The target is a Phage-Barnase-EndoU-ColicinE5/D-RelE like nuclease 3 domain-containing protein from Bacilli.

Target sequence: MELVIKIIGSISEDIKRKLGIKTDINNIIMSDGFIKHLEKRNHQNMYKYLDNVSDIIKNPDYIGVNPREKSASLEYVKLYEDNVLLGIKIDIKKDYFYIAIMHEISNLKLSQRIKNKRLIKFDKK

Starting minibinder: NVYLTDEEIFDLLVEYAVEYFLKNGGNPSDGDMGEAFYFASDRIAEEYGDEIDAMEVVEKYFAELKDAVKEELRRQ

In silico complex, binder last:
């Protein structure tokens, strides 16, 4: 069964450079399955931020790399009323990044990842 | 009120993600793995309660979950 996908943004060269990401792959996709999951789980409070995903990709407050994975696995965080984490992962065979995770991140967990340099402040200016 | 530990949620995520691939096919590459965990998380909520946030476990343990799913599929 093939996924229905939509290009929702791209990884900027500035972010790739800051995070040490070595790939020609740029596009970030969002799947129909991801959207349907958010609809089913609306009490998890992330569905209201679906329209903000493009903004998070363009203007994150924090960025980082998930150190637990061998392949490129990026973290983008935006501070709205809730702190929104996007886990963005690479699919080399399909030649894109995809949103694997959209989840609230607590202030405590955010602070720990900043202290440990897993997440860094992003100022696009 | 149902309570599941992270380990119990992890095991269910693996089981249900494996079922996803056995039923729907697809490559347990990074992209299809994300879809499998959306399916597994939804099923956990349906069976054990909507208050259970299995995607919190997915966020924390994605790499370990992926490896476990791939290993279990290899054994099928």
């Amino acid at each position: 069964m093939e996924l229905v996908i939509k290009i929702i943004g791209s990884i900027s060269e500035d972010i790739k450079r800051k995070l040490g990401i070595k790939t020609d792959i740029n596009n970030i996709i969002m799947s129909d399955g991801f959207i349907k999951h958010l609809e089913k789980r609306n009490h998890q409070n992330m569905y209201k931020y679906l329209d903000n995903v493009s903004d998070i990709i363009k203007n994150p407050d924090y960025i980082g790399v998930n150190p637990r994975e061998k392949s490129a696995s990026l973290e983008y965080v935006k501070l709205y009323e809730d702190n929104v984490l996007l886990g963005i992962k690479i699919d080399i065979k399909k030649d894109y990044f995809y949103i694997a995770i959209m989840h609230e991140i607590s202030n405590l967990k955010l602070s720990q990842r900043i202290k440990n340099k897993r997440l860094i402040k992003f100022d696009k200016k | 009120n149902v309570y599941l530990t992270d380990e119990e949620i992890f095991d269910l995520l693996v089981e249900y993600a494996v079922e996803y691939f056995l039923k729907n096919g697809g490559n347990p590459s990074d992209g299809d793995m994300g879809e499998a965990f959306y399916f597994a998380s939804d099923r956990i909520a349906e069976e054990y309660g909507d208050e259970i946030d299995a995607m919190e476990v997915v966020e924390k343990y994605f790499a370990e979950l992926k490896d476990a799913v791939k290993e279990e599929l290899r054994r099928q």

All structures and effects of edits described here come from computational prediction, not from measurement.

## D50V and E59K

Binder D50 forms a salt bridge with target R41, and binder E59 pairs with target K109 and R113. Do D50V and E59K confer improved recognition? No, predicted recognition worsens greatly, and the starting design remains the current lead. No reliable pose emerges. Reversing a charge near basic residues may be costly, but the edits' effects cannot be separated.

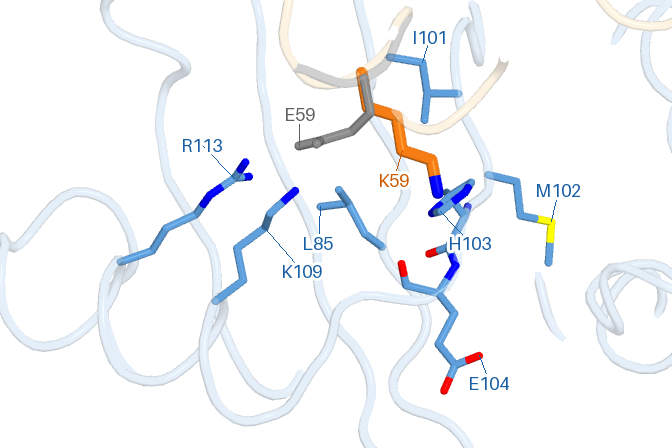
E59K laid onto the earlier pose near target K109 and R113, with the old side chain gray, the new one orange and target residues blue. In every panel, a dashed line is a polar contact in that particular model; only those that persist from model to model count as bonds in the text.

## G31K

Binder G31, in helix 2, hydrogen bonds through its backbone to target D91. Could G31K give a tighter hold? No, the predicted hold is looser. The binder cannot be placed reliably, perhaps because lysine needs more room than this site offers.

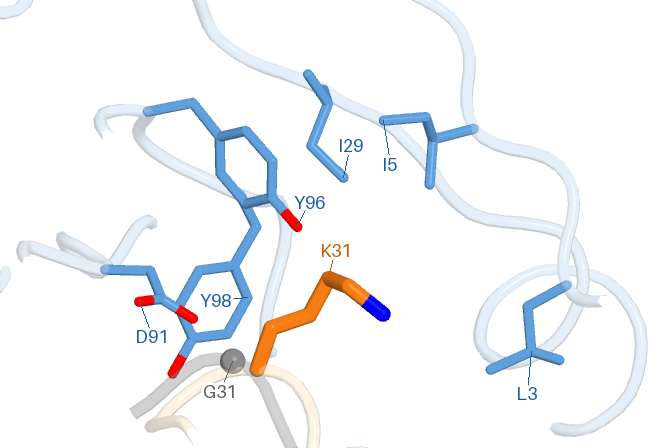
G31K near target D91, Y96 and Y98.

## S29N and G34Y

Binder loop residue S29 hydrogen bonds to target D91, while G34 in helix 2 grazes target Y98. If we introduce S29N and G34Y, does binding go down? No, predicted binding holds steady, and neither edit is kept. N29 has no lasting contact, while Y34 hydrogen bonds to target K89 and lies against Y98 and A100. Loss and gain may cancel.

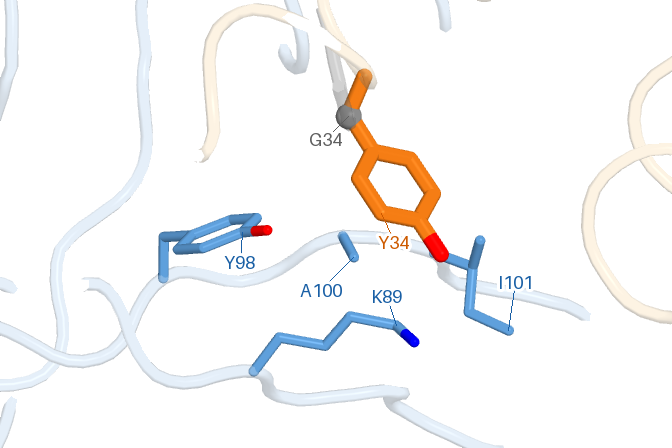
G34Y near target K89, Y98 and A100.

## G31I and D50L

Binder G31 bonds to target D91, and D50, in a loop, engages target R41 and H43. Do G31I and D50L improve recognition? No, modelled recognition is far worse. There is no dependable pose to inspect, though branched isoleucine could crowd the site, as lysine may.

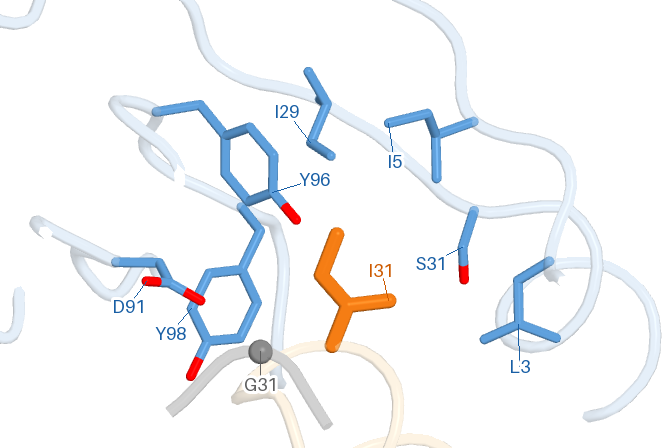
G31I near target D91, Y96 and Y98.

## D53L

Binder loop residue D53 touches target Q44 and hydrogen bonds to H103. Could D53L tighten the hold? No, the computed hold stays similar, so the current lead stands. Leucine only brushes target R41 and H43, suggesting that the aspartate's contacts are dispensable.

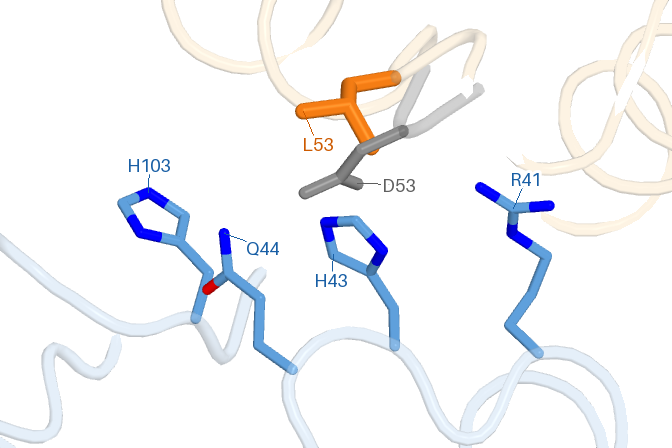
D53L near target R41, H43, Q44 and H103.

## D50M

Binder D50 meets target R41 through both charge and backbone, and also contacts H43. With D50M alone, does binding fall? No, it is predicted to stay level, and the edit is not adopted. Methionine keeps the backbone bond to target R41 without the salt bridge, so that charge pair appears to contribute little here.

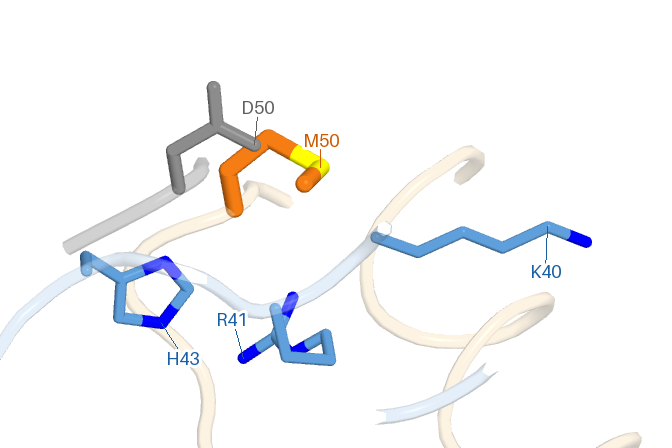
D50M near target K40, R41 and H43.

## N27D and G34H

Binder N27, in a loop, has no steady partner, and G34 hardly reaches target Y98. Do N27D and G34H confer better recognition? Yes, predicted recognition improves, and this variant becomes the current lead. D27 forms a salt bridge and a backbone hydrogen bond with target K93. H34 rests against target K89, Y98 and A100 and hydrogen bonds to Y98, plausibly filling space that glycine leaves empty. Either edit, or both, could be responsible.

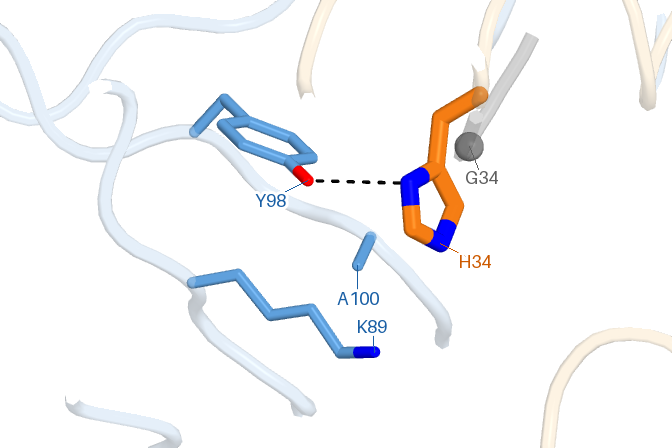
G34H near target K89, Y98 and A100.

## A63P

In the current lead, A63 in helix 3 makes no consistent target contact. Could A63P give a tighter hold? Yes, the predicted hold is much tighter, and the edit is carried forward. Proline sits against target E69, and neighbouring binder E64 gains a salt bridge with target R68. Although proline often disrupts helices, its restricted backbone may here position this segment against the target loop.

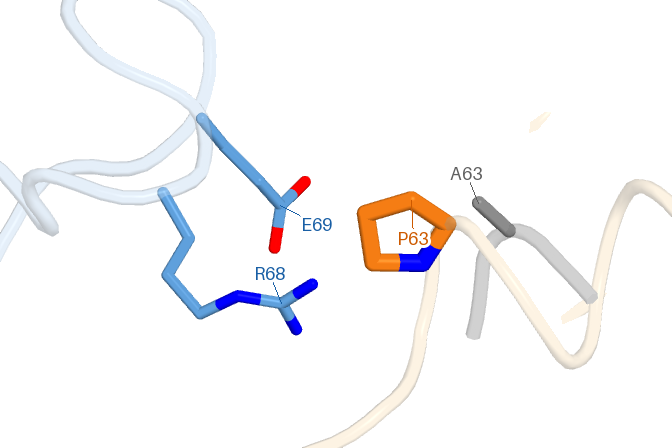
A63P near target R68 and E69.

## D42N and K60L

Binder D42, in helix 2, hydrogen bonds to target H37 and pairs with K40, while the backbone of binder K60 bonds to target R68. If we introduce D42N and K60L, does binding go down? Yes, predicted binding drops sharply. L60 preserves the backbone bond, but N42 merely touches target K40. Losing the acid is the likelier cause, though it is not tested alone.

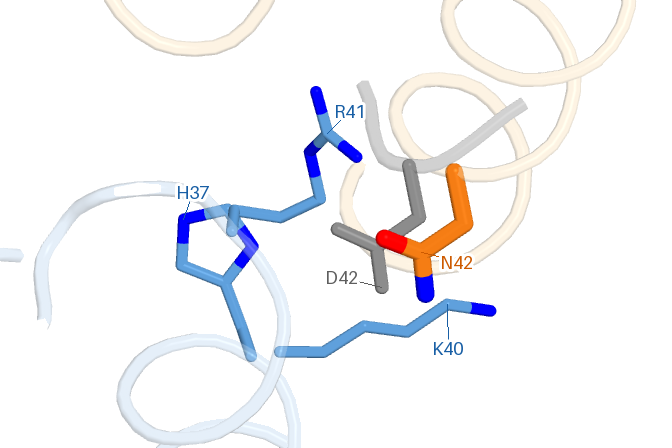
D42N near target H37, K40 and R41.

## D32E

Binder D32, in helix 2, forms a salt bridge with target K94. Does D32E improve recognition? No, computed recognition is far worse. Glutamate keeps the bridge and adds contact with target L3, while binder Y38 loses a hydrogen bond to the backbone of target I99. The longer side chain may nudge the helix, but the local contacts do not explain so large a loss.

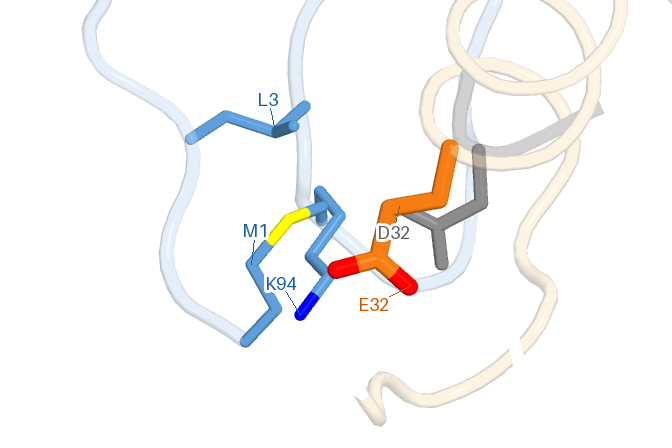
D32E near target M1, L3 and K94.

## E35W

Binder E35, in helix 2, lies against target L3 and hydrogen bonds to target S31. Could E35W strengthen the hold? No, the modelled hold is much looser. Tryptophan touches target L3 and G33 but loses the hydrogen bond, and binder Y38 loses contact with target G33 and I99. The bulky ring seems a poor substitute for a flexible hydrogen bond acceptor.

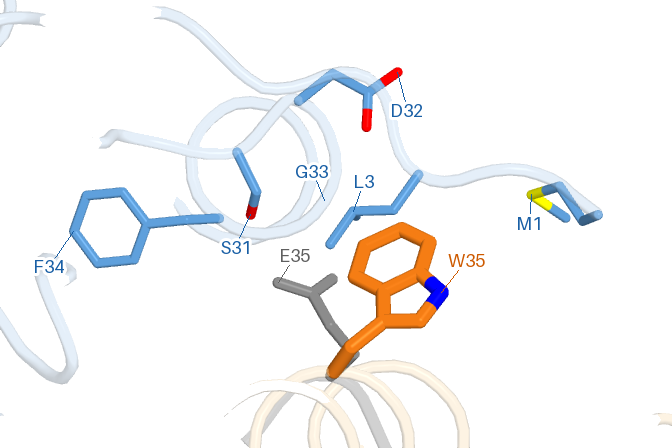
E35W near target L3, S31 and G33.

## S29D

Binder S29 hydrogen bonds to target D91 and touches K93. With S29D, does binding weaken? Yes, it is predicted to fall steeply. No trustworthy pose results. A likely reason is that a hydroxyl able to donate a hydrogen bond gives way to a negative charge that repels target D91.

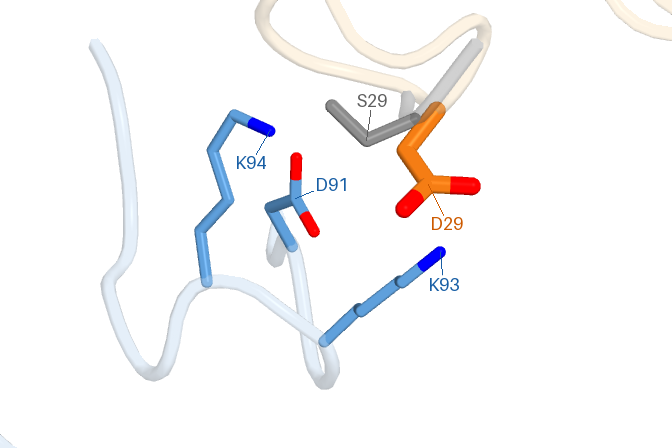
S29D near target D91, K93 and K94.

## S29E

S29E replaces the same serine, beside target D91 and K93, with a longer acid. Does this confer improved recognition? No, predicted recognition worsens greatly. The pose is again uncertain, and extra reach apparently does not relieve the charge conflict, despite the nearby target lysines.

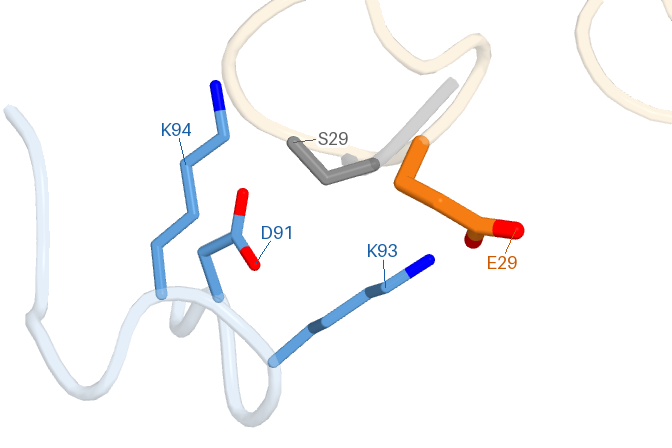
S29E near target D91, K93 and K94.

## Y20F and D27L

Binder Y20, in helix 1, touches target M1, and binder D27 pairs with target K93. Could Y20F and D27L tighten the hold? No, the expected hold stays similar, and the current lead is retained. F20 still touches target M1, while L27 lets go of K93. This hints that H34 matters more than D27 in their earlier joint gain.

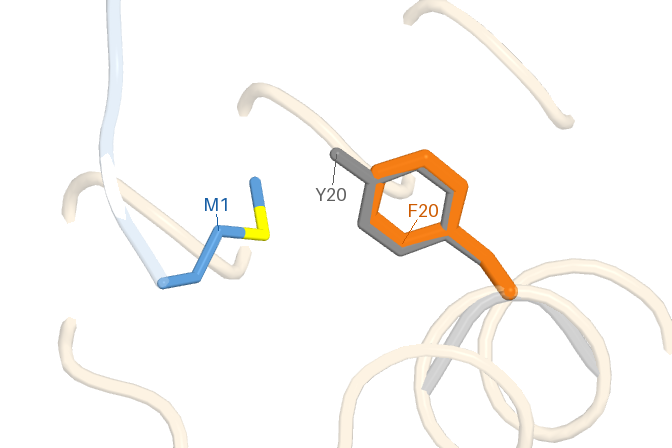
Y20F near target M1.

## S41H

Binder S41, in helix 2, only skims target H37. If we introduce S41H, does binding go down? Yes, modelled binding drops. Histidine hydrogen bonds to target H37 and touches R41, but binder Y38 loses its bond to target I99. The added contacts may come at the expense of the helix's fit.

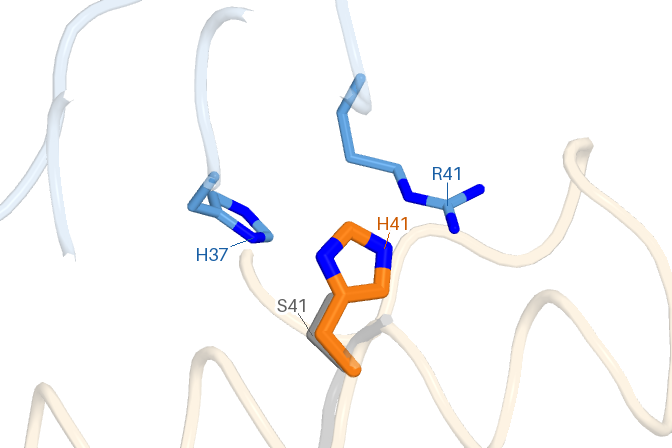
S41H near target H37 and R41.

## G31S

Binder G31 offers target D91 only a backbone hydrogen bond. Does G31S improve recognition? Yes, predicted recognition improves, making this variant the current lead. Serine keeps that bond, adds hydrogen bonds to target D91 and Y96, and nestles against Y98. A small hydroxyl apparently fits and finds partners where a long lysine cannot.

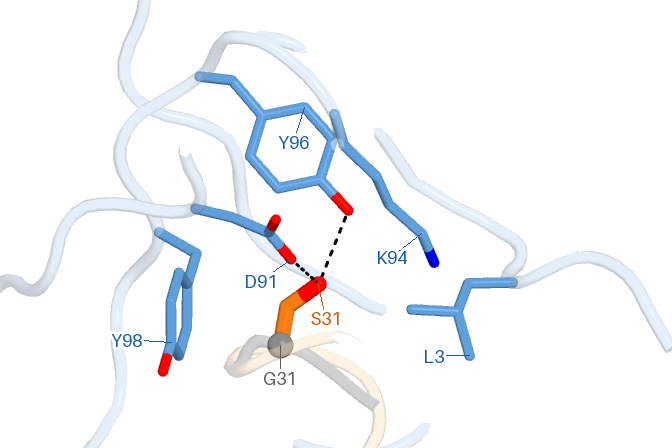
G31S near target D91, Y96 and Y98.

## E35D and D50E

Binder E35 contacts target L3 and S31, while binder D50 pairs with target R41. Could E35D and D50E give a tighter hold? No, the computed hold is far looser. D35 still bonds to target S31 but misses L3. E50 makes backbone bonds to target R41 and H43 without the salt bridge. Since methionine is tolerated at binder position 50, shortening residue 35 is the more probable cause.

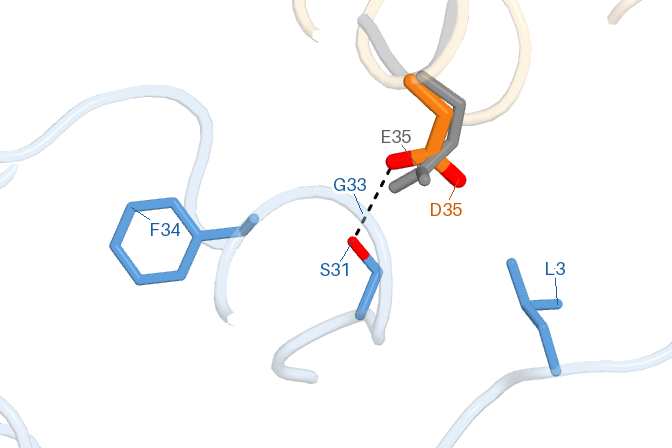
E35D near target L3, S31 and G33.

## E35V

E35V puts a small hydrophobic residue where the binder's glutamate meets target L3 and S31. Does binding fall? Yes, predicted binding drops sharply. Valine keeps contact with target L3 but cannot hydrogen bond to target S31, and binder Y38 and M55 lose contacts with target I99 and H37, respectively. Nonpolar contact alone seems insufficient.

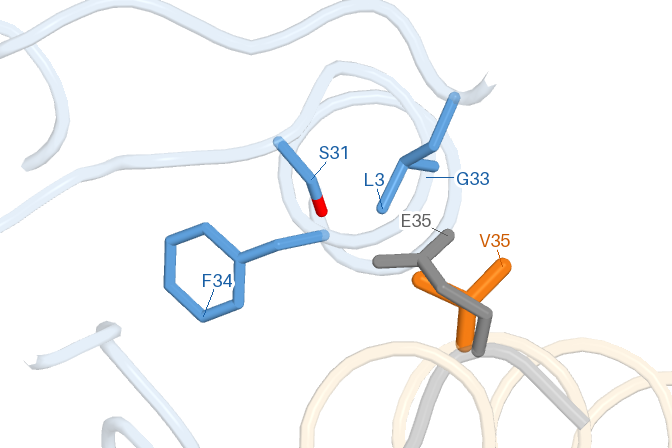
E35V near target L3, S31 and G33.

## E35Y and K60E

Binder E35 spans target L3 and S31, and K60 in helix 3 bonds through its backbone to target R68. Do E35Y and K60E confer better recognition? No, modelled recognition is far worse. Y35 touches target L3 without the hydrogen bond, and E60 scarcely reaches target R68. Both may contribute, though the result matches the other replacements of E35.

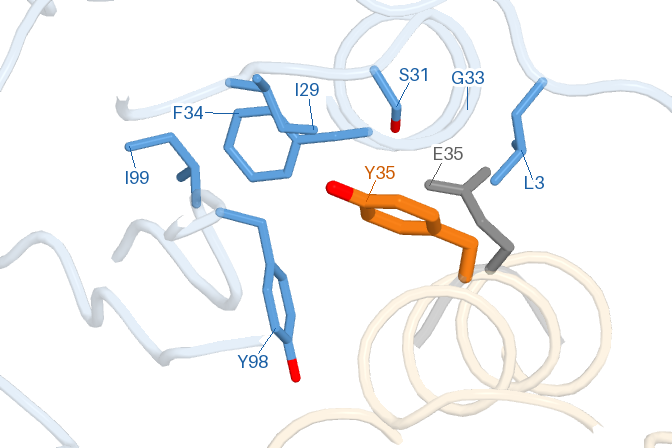
E35Y near target L3, S31, F34 and I99.

## What the predictions favor

The best design carries N27D, G31S, G34H and A63P, and is predicted to bind far better than the start.

Final sequence: NVYLTDEEIFDLLVEYAVEYFLKNGGDPSDSDMHEAFYFASDRIAEEYGDEIDAMEVVEKYFPELKDAVKEELRRQ

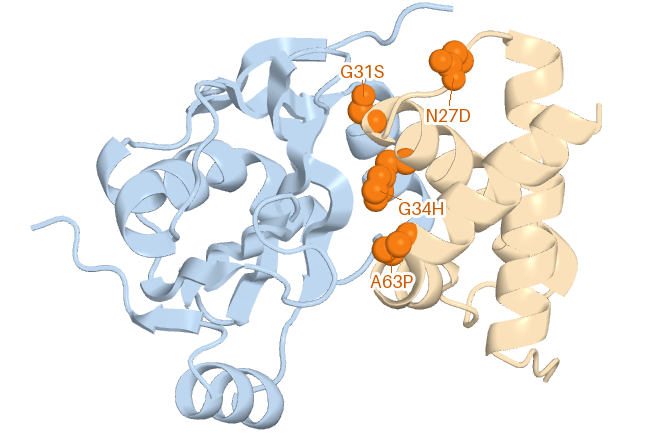
The final complex, with the target pale blue, the binder pale orange and side chains that differ from the start as orange spheres.

The predictions favor an interface carried by binder helix 2 and the loop before it. Small hydrogen bond donors at binder positions 29 and 31 suit target D91, and histidine at 34 covers target K89, Y98 and A100. Glutamate at 35 appears to supply both the length to touch target L3 and an acceptor for target S31. Aspartates at binder positions 32 and 42 meet target K94 and K40. Binder Y38 is never edited, but its bond to the target I99 backbone disappears in many poorer variants. In helix 3, proline at 63 is strongly favored beside target R68 and E69.

Binder positions 27, 50 and 53 look more forgiving. The changes to avoid are acids at 29, large side chains at 31 or 41, a longer acid at 32, replacing the glutamate at 35, and probably removing the charge at 42.